# Designing a nanobody against an ImmA/IrrE metallo-endopeptidase

The target is an ImmA/IrrE family metallo-endopeptidase from Actinomycetes.

Target sequence: MAAKIVDGVIFICASLTQAARRSALGHELEHIDRGSEHDIPDSWFRRKEEQAVDIIAARKLIELDDLVEALTWTRGLPDRECAWELWTDVHTLTVRIAHLTPDERRYLSNELERRQL

Starting nanobody, numbered sequentially along the chain: EVQLVESGGRLVRTGGSLRLSCAASGSTSSIGKMGWFRQAPGKEREVVALILKSLDFPWHADFVKGRFTISRDNAKNTVYLQMNSLKPEDTAVYYCAAKDISDGRKYWGQGTQVTVSS

In silico complex, binder last:
């Protein structure tokens, strides 16, 4: 289950903002009303969809415990070496960290402190 | 132990297409993530595309989106990279990679050379 647009279908993730969900649904309903035309000409909708896809991808690609282990290896630095350990790029790593839930953030902080980082 | 064997790399012209294959063998039951990395001369190895086996979820780096497509043969332990609209900057050694989710071990193939001529 991913936040991707394939043939006018959006897989909606719970981590999307309310505004992004409403915008994505409105856009897809417009395509359905217009038939088989699957044009996404609005750069605003494309940006929102891209953001949502990036968040979902980052969460799927980087499990929380793997993030803890990679940051332990790099002594708390979410740098290019950290991204390499996670088999991802710096953008995806940045997105993952930026969209940690409050519970995930607390867990990560506690684990790093326990490991004296 | 897991072995990865790449094939399909060759010289192609700008705008051309190429399909890479990677066959996995050995103790593959715990492999949950597979994908393609590349390394151009003088550059660091970088991730190109990944696929999560259990979710059948493909992911592509931004610099190849719309041009490259990763896929997996569900009946085989094989992943593919379909490369379209090739550019000279795609010239690199392409490596197949796999990650064992039970112990975190990472496996690499020998690499296959892709050269895109102008």
């Amino acid at each position: 289950m991913a936040a991707k647009i394939v043939d006018g279908v959006i897989f909606i993730c719970a981590s999307l903002t309310q505004a992004a969900r409403r915008s994505a649904l409105g856009h897809e309903l417009e395509h359905i009303d217009r038939g088989s035309e699957h044009d996404i000409p609005d750069s605003w909708f494309r940006r929102k969809e891209e953001q949502a896809v990036d968040i979902i991808a980052a969460r799927k690609l980087i499990e929380l415990d793997d993030l803890v282990e990679a940051l332990t290896w790099t002594r708390g630095l979410p740098d290019r070496e950290c991204a390499w350990e996670l088999w991802t790029d710096v953008h995806t790593l940045t997105v993952r960290i930026a969209h940690l839930t409050p519970d995930e953030r607390r867990y990560l902080s506690n684990e790093l402190e326990r490991r004296q980082l | 132990e897991v072995q990865l064997v790449e094939s399909g790399g060759r010289l192609v012209r700008t705008g051309g297409s190429l399909r890479l294959s990677c066959a996995a063998s050995g103790s593959t039951s715990s492999i949950g993530k597979m994908g393609w990395f590349r390394q151009a001369p003088g550059k660091e190895r970088e991730v190109v595309a990944l696929i999560l086996k259990s979710l059948d979820f493909p992911w592509h780096a931004d610099f190849v989106k719309g041009r490259f497509t990763i896929s997996r043969d569900n009946a085989k332990n094989t992943v593919y990279l379909q490369m379209n609209s090739l550019k000279p900057e795609d010239t690199a050694v392409y490596y197949c990679a796999a990650k064992d989710i039970s112990d975190g071990r990472k496996y690499w193939g020998q690499g296959t050379q892709v050269t895109v001529s102008s």

Every structure and binding effect described here is computed, and none has been measured.

## 1. F57->W/A97->L/K106->M

Does the F57->W/A97->L/K106->M mutant retain, exceed or fall short of the binding of the starting design, our first running best? It is predicted to fall short. Originally, the binder's F57 rests against target A57 and K60, while its A97 and K106 touch target W87. K106 also forms a salt bridge with target E85 and a hydrogen bond to that residue's backbone. Methionine's side chain cannot stand in for those polar links, but the mutant has no reliable modelled position and no single replacement can take the blame.

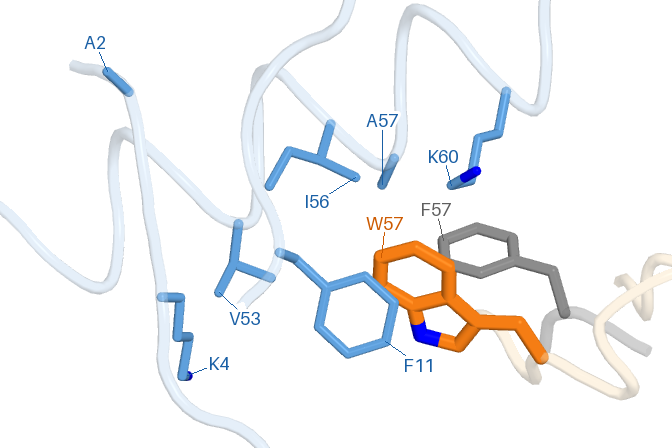
F57->W near target A57, K60 and their neighbours, with the old side chain gray, the new one orange and target residues blue. Only one of the repeated predictions is pictured each time, with dashes for its possible hydrogen bonds; only those that persist from model to model count as bonds in the text.

## 2. K33->V

Which word fits the binding of K33->V, stronger or weaker? Weaker, by prediction. K33, in the binder's CDR1 loop, donates a hydrogen bond to the backbone of target L61. Valine is short and has no side-chain donor, which probably explains the loss, although its own contacts cannot be established.

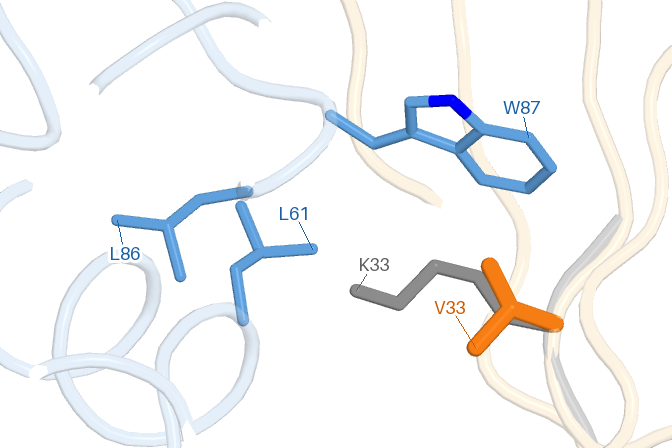
K33->V laid onto the earlier design's pose, beside target L61, L86 and W87.

## 3. F57->L/P58->L/Y107->K

How does F57->L/P58->L/Y107->K affect the thermodynamic favourability of binding? The computed favourability goes down. Of these binder residues, only F57 has steady partners beforehand, target A57 and K60. Losing its ring is a plausible cause, but the replacements come together and the resulting complex is uncertain.

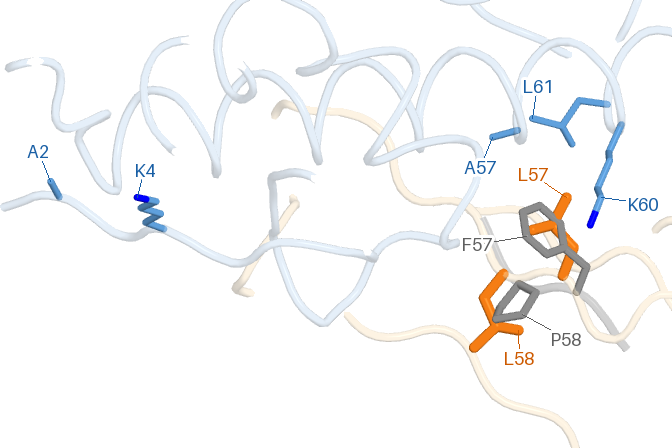
F57->L/P58->L, with target A57, K60 and L61 among the residues drawn.

## 4. L50->Y/P58->R/K106->R

Does L50->Y/P58->R/K106->R weaken the interaction? Yes, it is predicted to. Beforehand, binder L50 only grazes target L61 and W87, binder P58 has no steady partner, and binder K106 pairs with target E85. Tyrosine may be too bulky, or arginine may keep lysine's charge without matching its geometry. With no dependable placement for the mutant, these remain guesses.

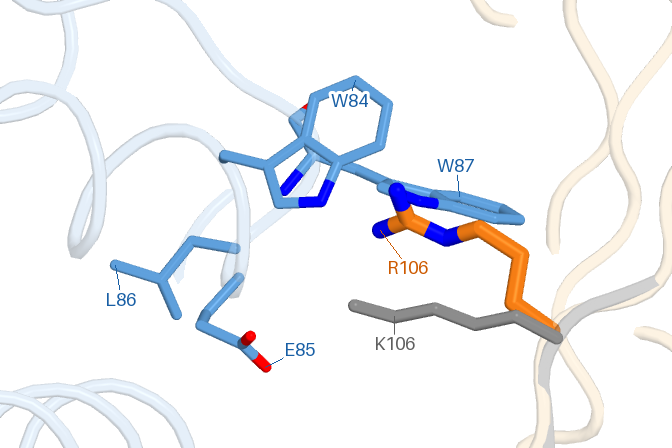
K106->R laid onto the earlier design's pose, beside target W84, E85, L86 and W87.

## 5. F57->L

With F57->L alone, is binding tightened or loosened? Loosened, going by the prediction. The original ring, in the binder's CDR2, lies against target A57 and K60. Where leucine would sit is unclear, but it is also hydrophobic, so we can infer that size or shape matters too. A broad ring suits the long hydrocarbon stem of a lysine.

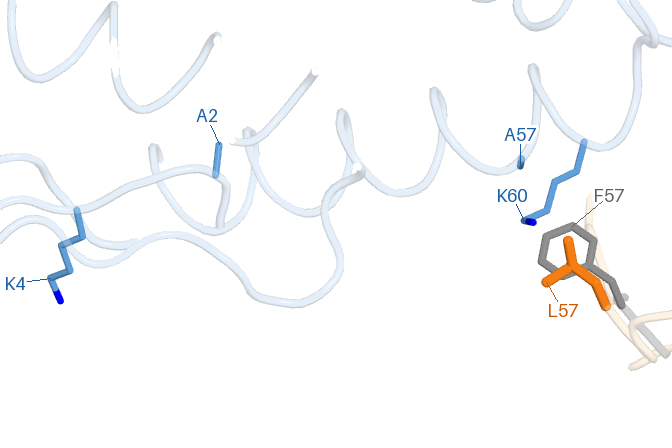
F57->L beside target A2, K4, A57 and K60.

## 6. W59->N

Does W59->N match, exceed or fall short of the binding of the running best? It falls short in the calculation. The binder's W59 spreads its indole over target L61 and D89. Small, polar asparagine probably cannot cover that surface, though the mutant yields no trustworthy structure to check.

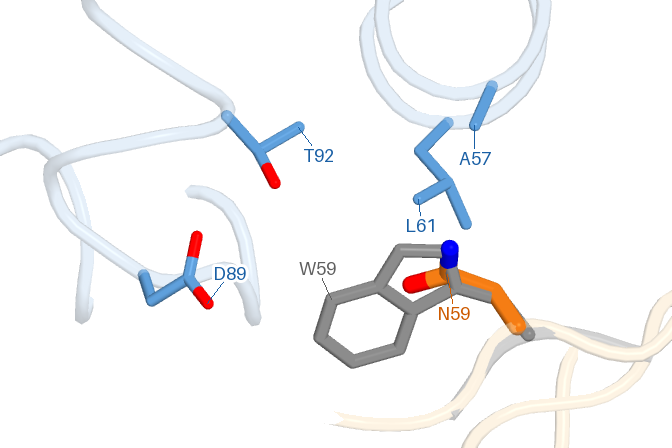
W59->N laid onto the earlier design's pose, near target A57, L61, D89 and T92.

## 7. K106->L

Is binding stronger or weaker with K106->L? It is expected to be weaker. This lysine in the binder's CDR3 both engages target E85 through its charged tip and leans on target W87. Leucine might imitate the packing, though its placement is unresolved, but it cannot supply the charge or the hydrogen bond.

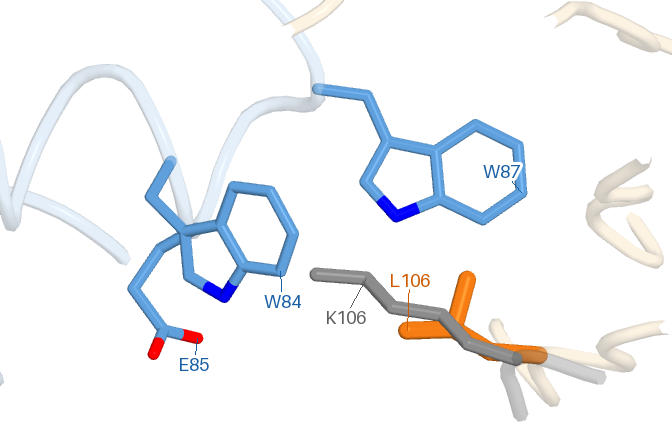
K106->L beside target W84, E85 and W87.

## 8. F57->L/K99->G/R105->K

What happens to the favourability of binding with F57->L/K99->G/R105->K? It is predicted to drop. The binder's K99 forms a salt bridge with target D66 and lies against target W87, and glycine has no side chain for either job. Binder R105 has no steady contact to lose. Since F57->L already hurts alone and the mutant's geometry is uncertain, we cannot isolate any cost of the glycine.

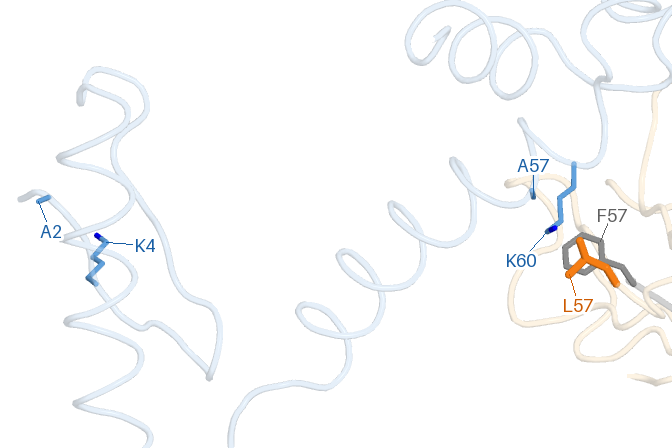
F57->L with target A2, K4, A57 and K60.

## 9. L50->I

Does L50->I weaken the interaction relative to the starting design, still the running best? No, the modelled interaction tightens. Where leucine only brushes target L61 and W87, isoleucine settles against both. Elsewhere, binder K33 gains packing against target W87, and binder W59 gains a hydrogen bond to target T92. Isoleucine is the same size as leucine but branches nearer the backbone, so the benefit probably comes from a better fit to this hydrophobic patch. The mutant becomes the running best.

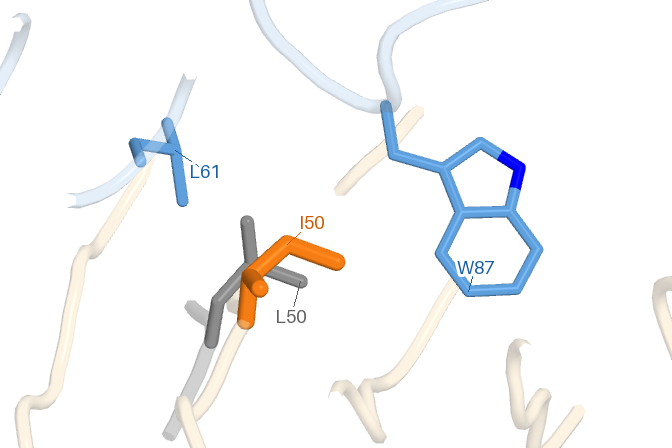
L50->I beside target L61 and W87.

## 10. S102->V

With S102->V added, is binding tightened or loosened? Seemingly neither, as the prediction stays about the same. Neither serine nor valine at this CDR3 position touches the target steadily, which fits the neutral result. The running best keeps its serine.

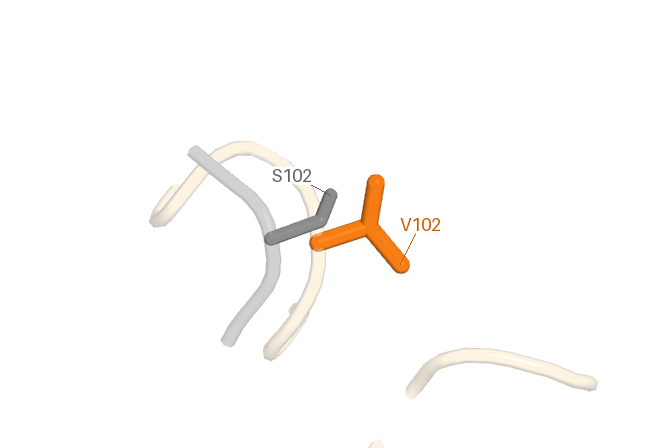
S102->V, with no target residue close enough to be drawn.

## 11. W59->L

Does W59->L retain, exceed or fall short of the binding of the running best? It is predicted to fall far short. Here the binder's W59 covers target L61, T88 and D89 and hydrogen-bonds to target T92. The mutant cannot be placed reliably. As both leucine and asparagine do worse, the large indole seems to offer something that neither a smaller hydrophobic group nor a small polar one can.

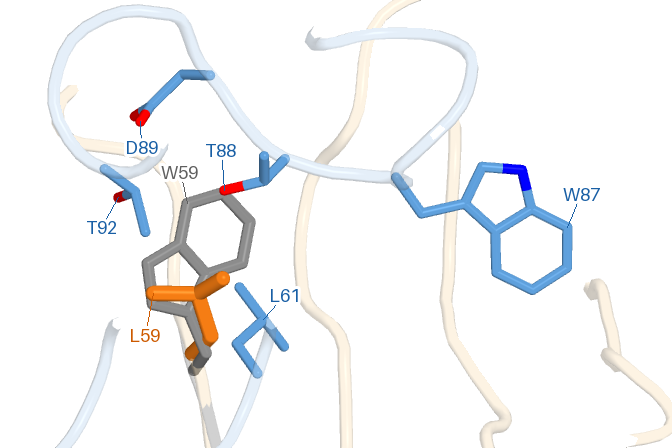
W59->L laid onto the earlier design's pose, near target L61, W87, T88, D89 and T92.

## 12. F57->E

Stronger or weaker: which describes binding with F57->E? Weaker, as modelled. Glutamate keeps the packing against target K60 and even adds a salt bridge to it, but loses the contact with target A57. A charged group pays a price for shedding water, and here the ion pair apparently fails to make up for the ring.

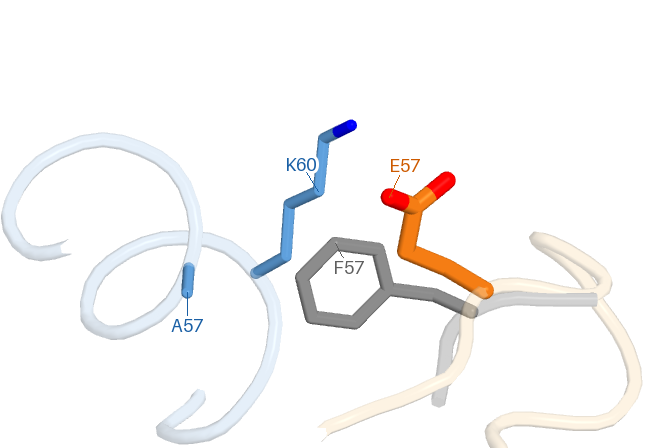
F57->E beside target A57 and K60.

## 13. P58->T

How is the favourability of binding affected by P58->T? The predicted favourability goes up. Neither proline nor threonine contacts the target steadily, but next door the binder's F57 now reaches target L61, while its W59 loses the hydrogen bond to target T92. Removing proline's backbone constraint may let CDR2 settle differently, an indirect effect that we can only infer. T58 joins I50 in the running best.

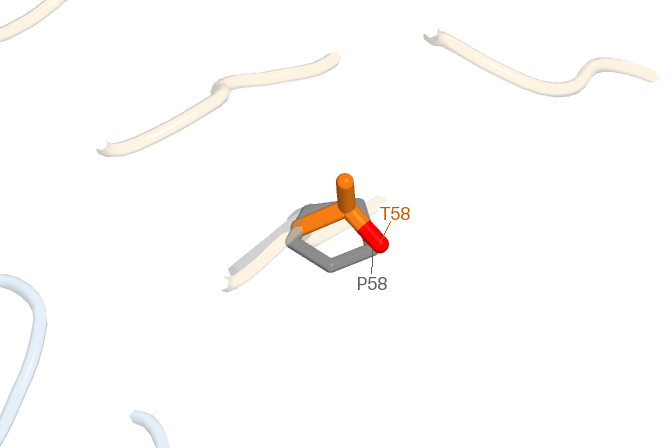
P58->T, with no target residue near enough to show.

## 14. M34->V/K53->L/S102->V

Does M34->V/K53->L/S102->V weaken the interaction? No, it is computed to tighten. None of these binder positions has a steady target partner before or after, so the contacts do not explain the gain. S102->V is about neutral alone in an earlier background, and no single replacement can be credited. All three are carried forward in the running best.

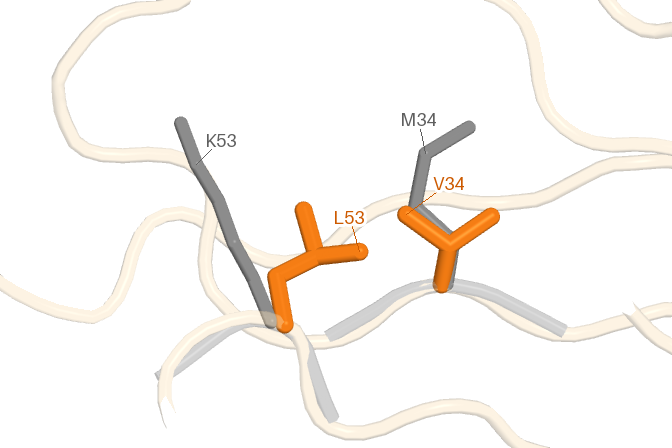
M34->V/K53->L, with no target residue close enough to be drawn.

## 15. A97->W

With A97->W, is binding tightened or loosened? Greatly loosened, by the look of the prediction. The binder's small A97 already touches target W87, as do its F37, K99 and W108. Tryptophan probably overfills this crowded spot, although no clear bound arrangement emerges to confirm a clash.

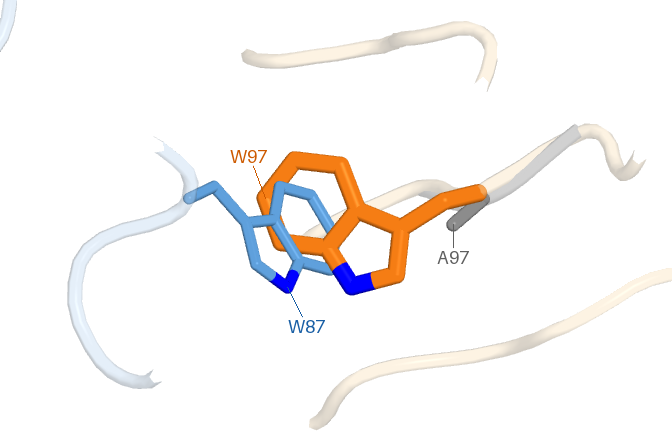
A97->W laid onto the earlier design's pose, beside target W87.

## 16. K33->F/W59->H/K106->F

Does K33->F/W59->H/K106->F keep, exceed or fall short of the binding of the running best? Its computed binding falls far short. In the running best, K33 hydrogen-bonds to the backbones of target L61 and L86, K106 holds target E85, and both lysines touch target W87. Phenylalanine cannot make those polar links, and histidine offers target L61 and D89 a smaller ring. Any of these could contribute, and the new contacts are unknown.

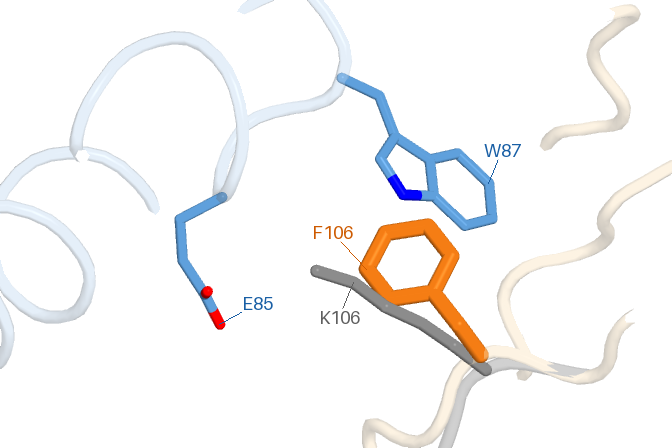
K106->F laid onto the earlier design's pose, beside target E85 and W87.

## 17. K106->D

What does K106->D do to the favourability of binding? It goes down sharply in the prediction. Aspartate still touches target W87, but the salt bridge and backbone hydrogen bond with target E85 are gone. Binder K99 also loses its salt bridge to target D66, and binder W108 its contact with target W87. A negative charge near E85 probably turns attraction into repulsion and unsettles the neighbours.

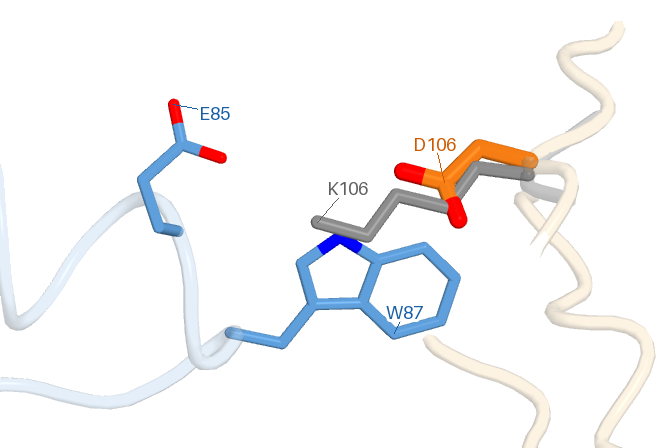
K106->D beside target E85 and W87.

## 18. K33->V/W59->D/K106->Y

Does K33->V/W59->D/K106->Y weaken the interaction? Yes, the predicted weakening is large. The binder gives up the lysine that bonds to the backbones of target L61 and L86, along with the one paired with target E85. It also trades its indole for an acid that could repel target D89. No credible placement is found, and the three effects cannot be separated.

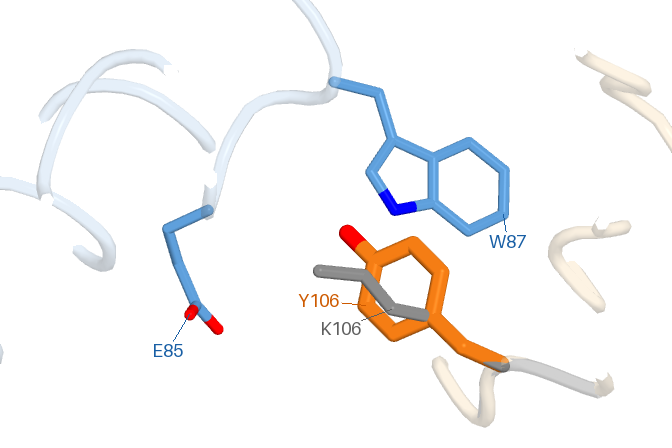
K106->Y laid onto the earlier design's pose, beside target E85 and W87.

## What does this target want from a binder?

The best design overall is mutant 14, which carries M34->V/L50->I/K53->L/P58->T/S102->V. It is predicted to bind far better than the starting design, and its interface is modelled with confidence.

Final sequence: EVQLVESGGRLVRTGGSLRLSCAASGSTSSIGKVGWFRQAPGKEREVVAIILLSLDFTWHADFVKGRFTISRDNAKNTVYLQMNSLKPEDTAVYYCAAKDIVDGRKYWGQGTQVTVSS

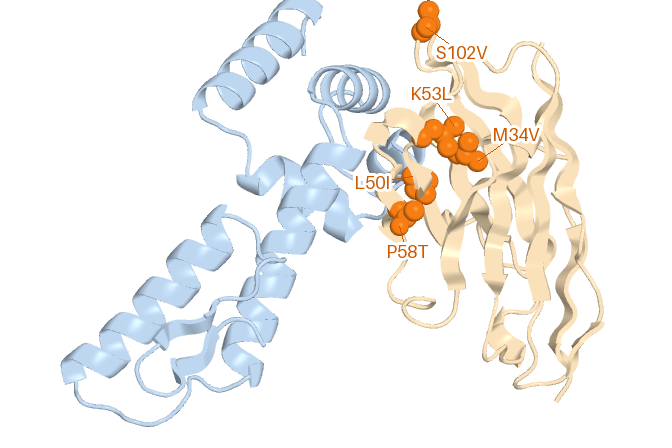
The whole final complex, with the target pale blue, the binder pale orange and the side chains that differ from the start as orange spheres.

The predictions favour close packing around target L61, W84 and W87. On the binder, that means isoleucine at 50, a small side chain at 97, phenylalanine at 57 and tryptophan at 59. The binder's F37, R45, V47, L52, L55 and W108 complete the packed surface, though no mutant tests them.

Around this packing, the predictions favour binder lysines: K33 for the target backbone, K106 for target E85 and, on thinner evidence, K99 for target D66. Binder E44 adds an untested salt bridge to target R80. Positions without steady contacts can matter too, as threonine at 58 shows.

The changes to avoid, on these predictions, are shrinking the binder's aromatic residues at 57 and 59, adding bulk at 97, and removing the lysines at 33 and 106, above all by placing an acid opposite target E85.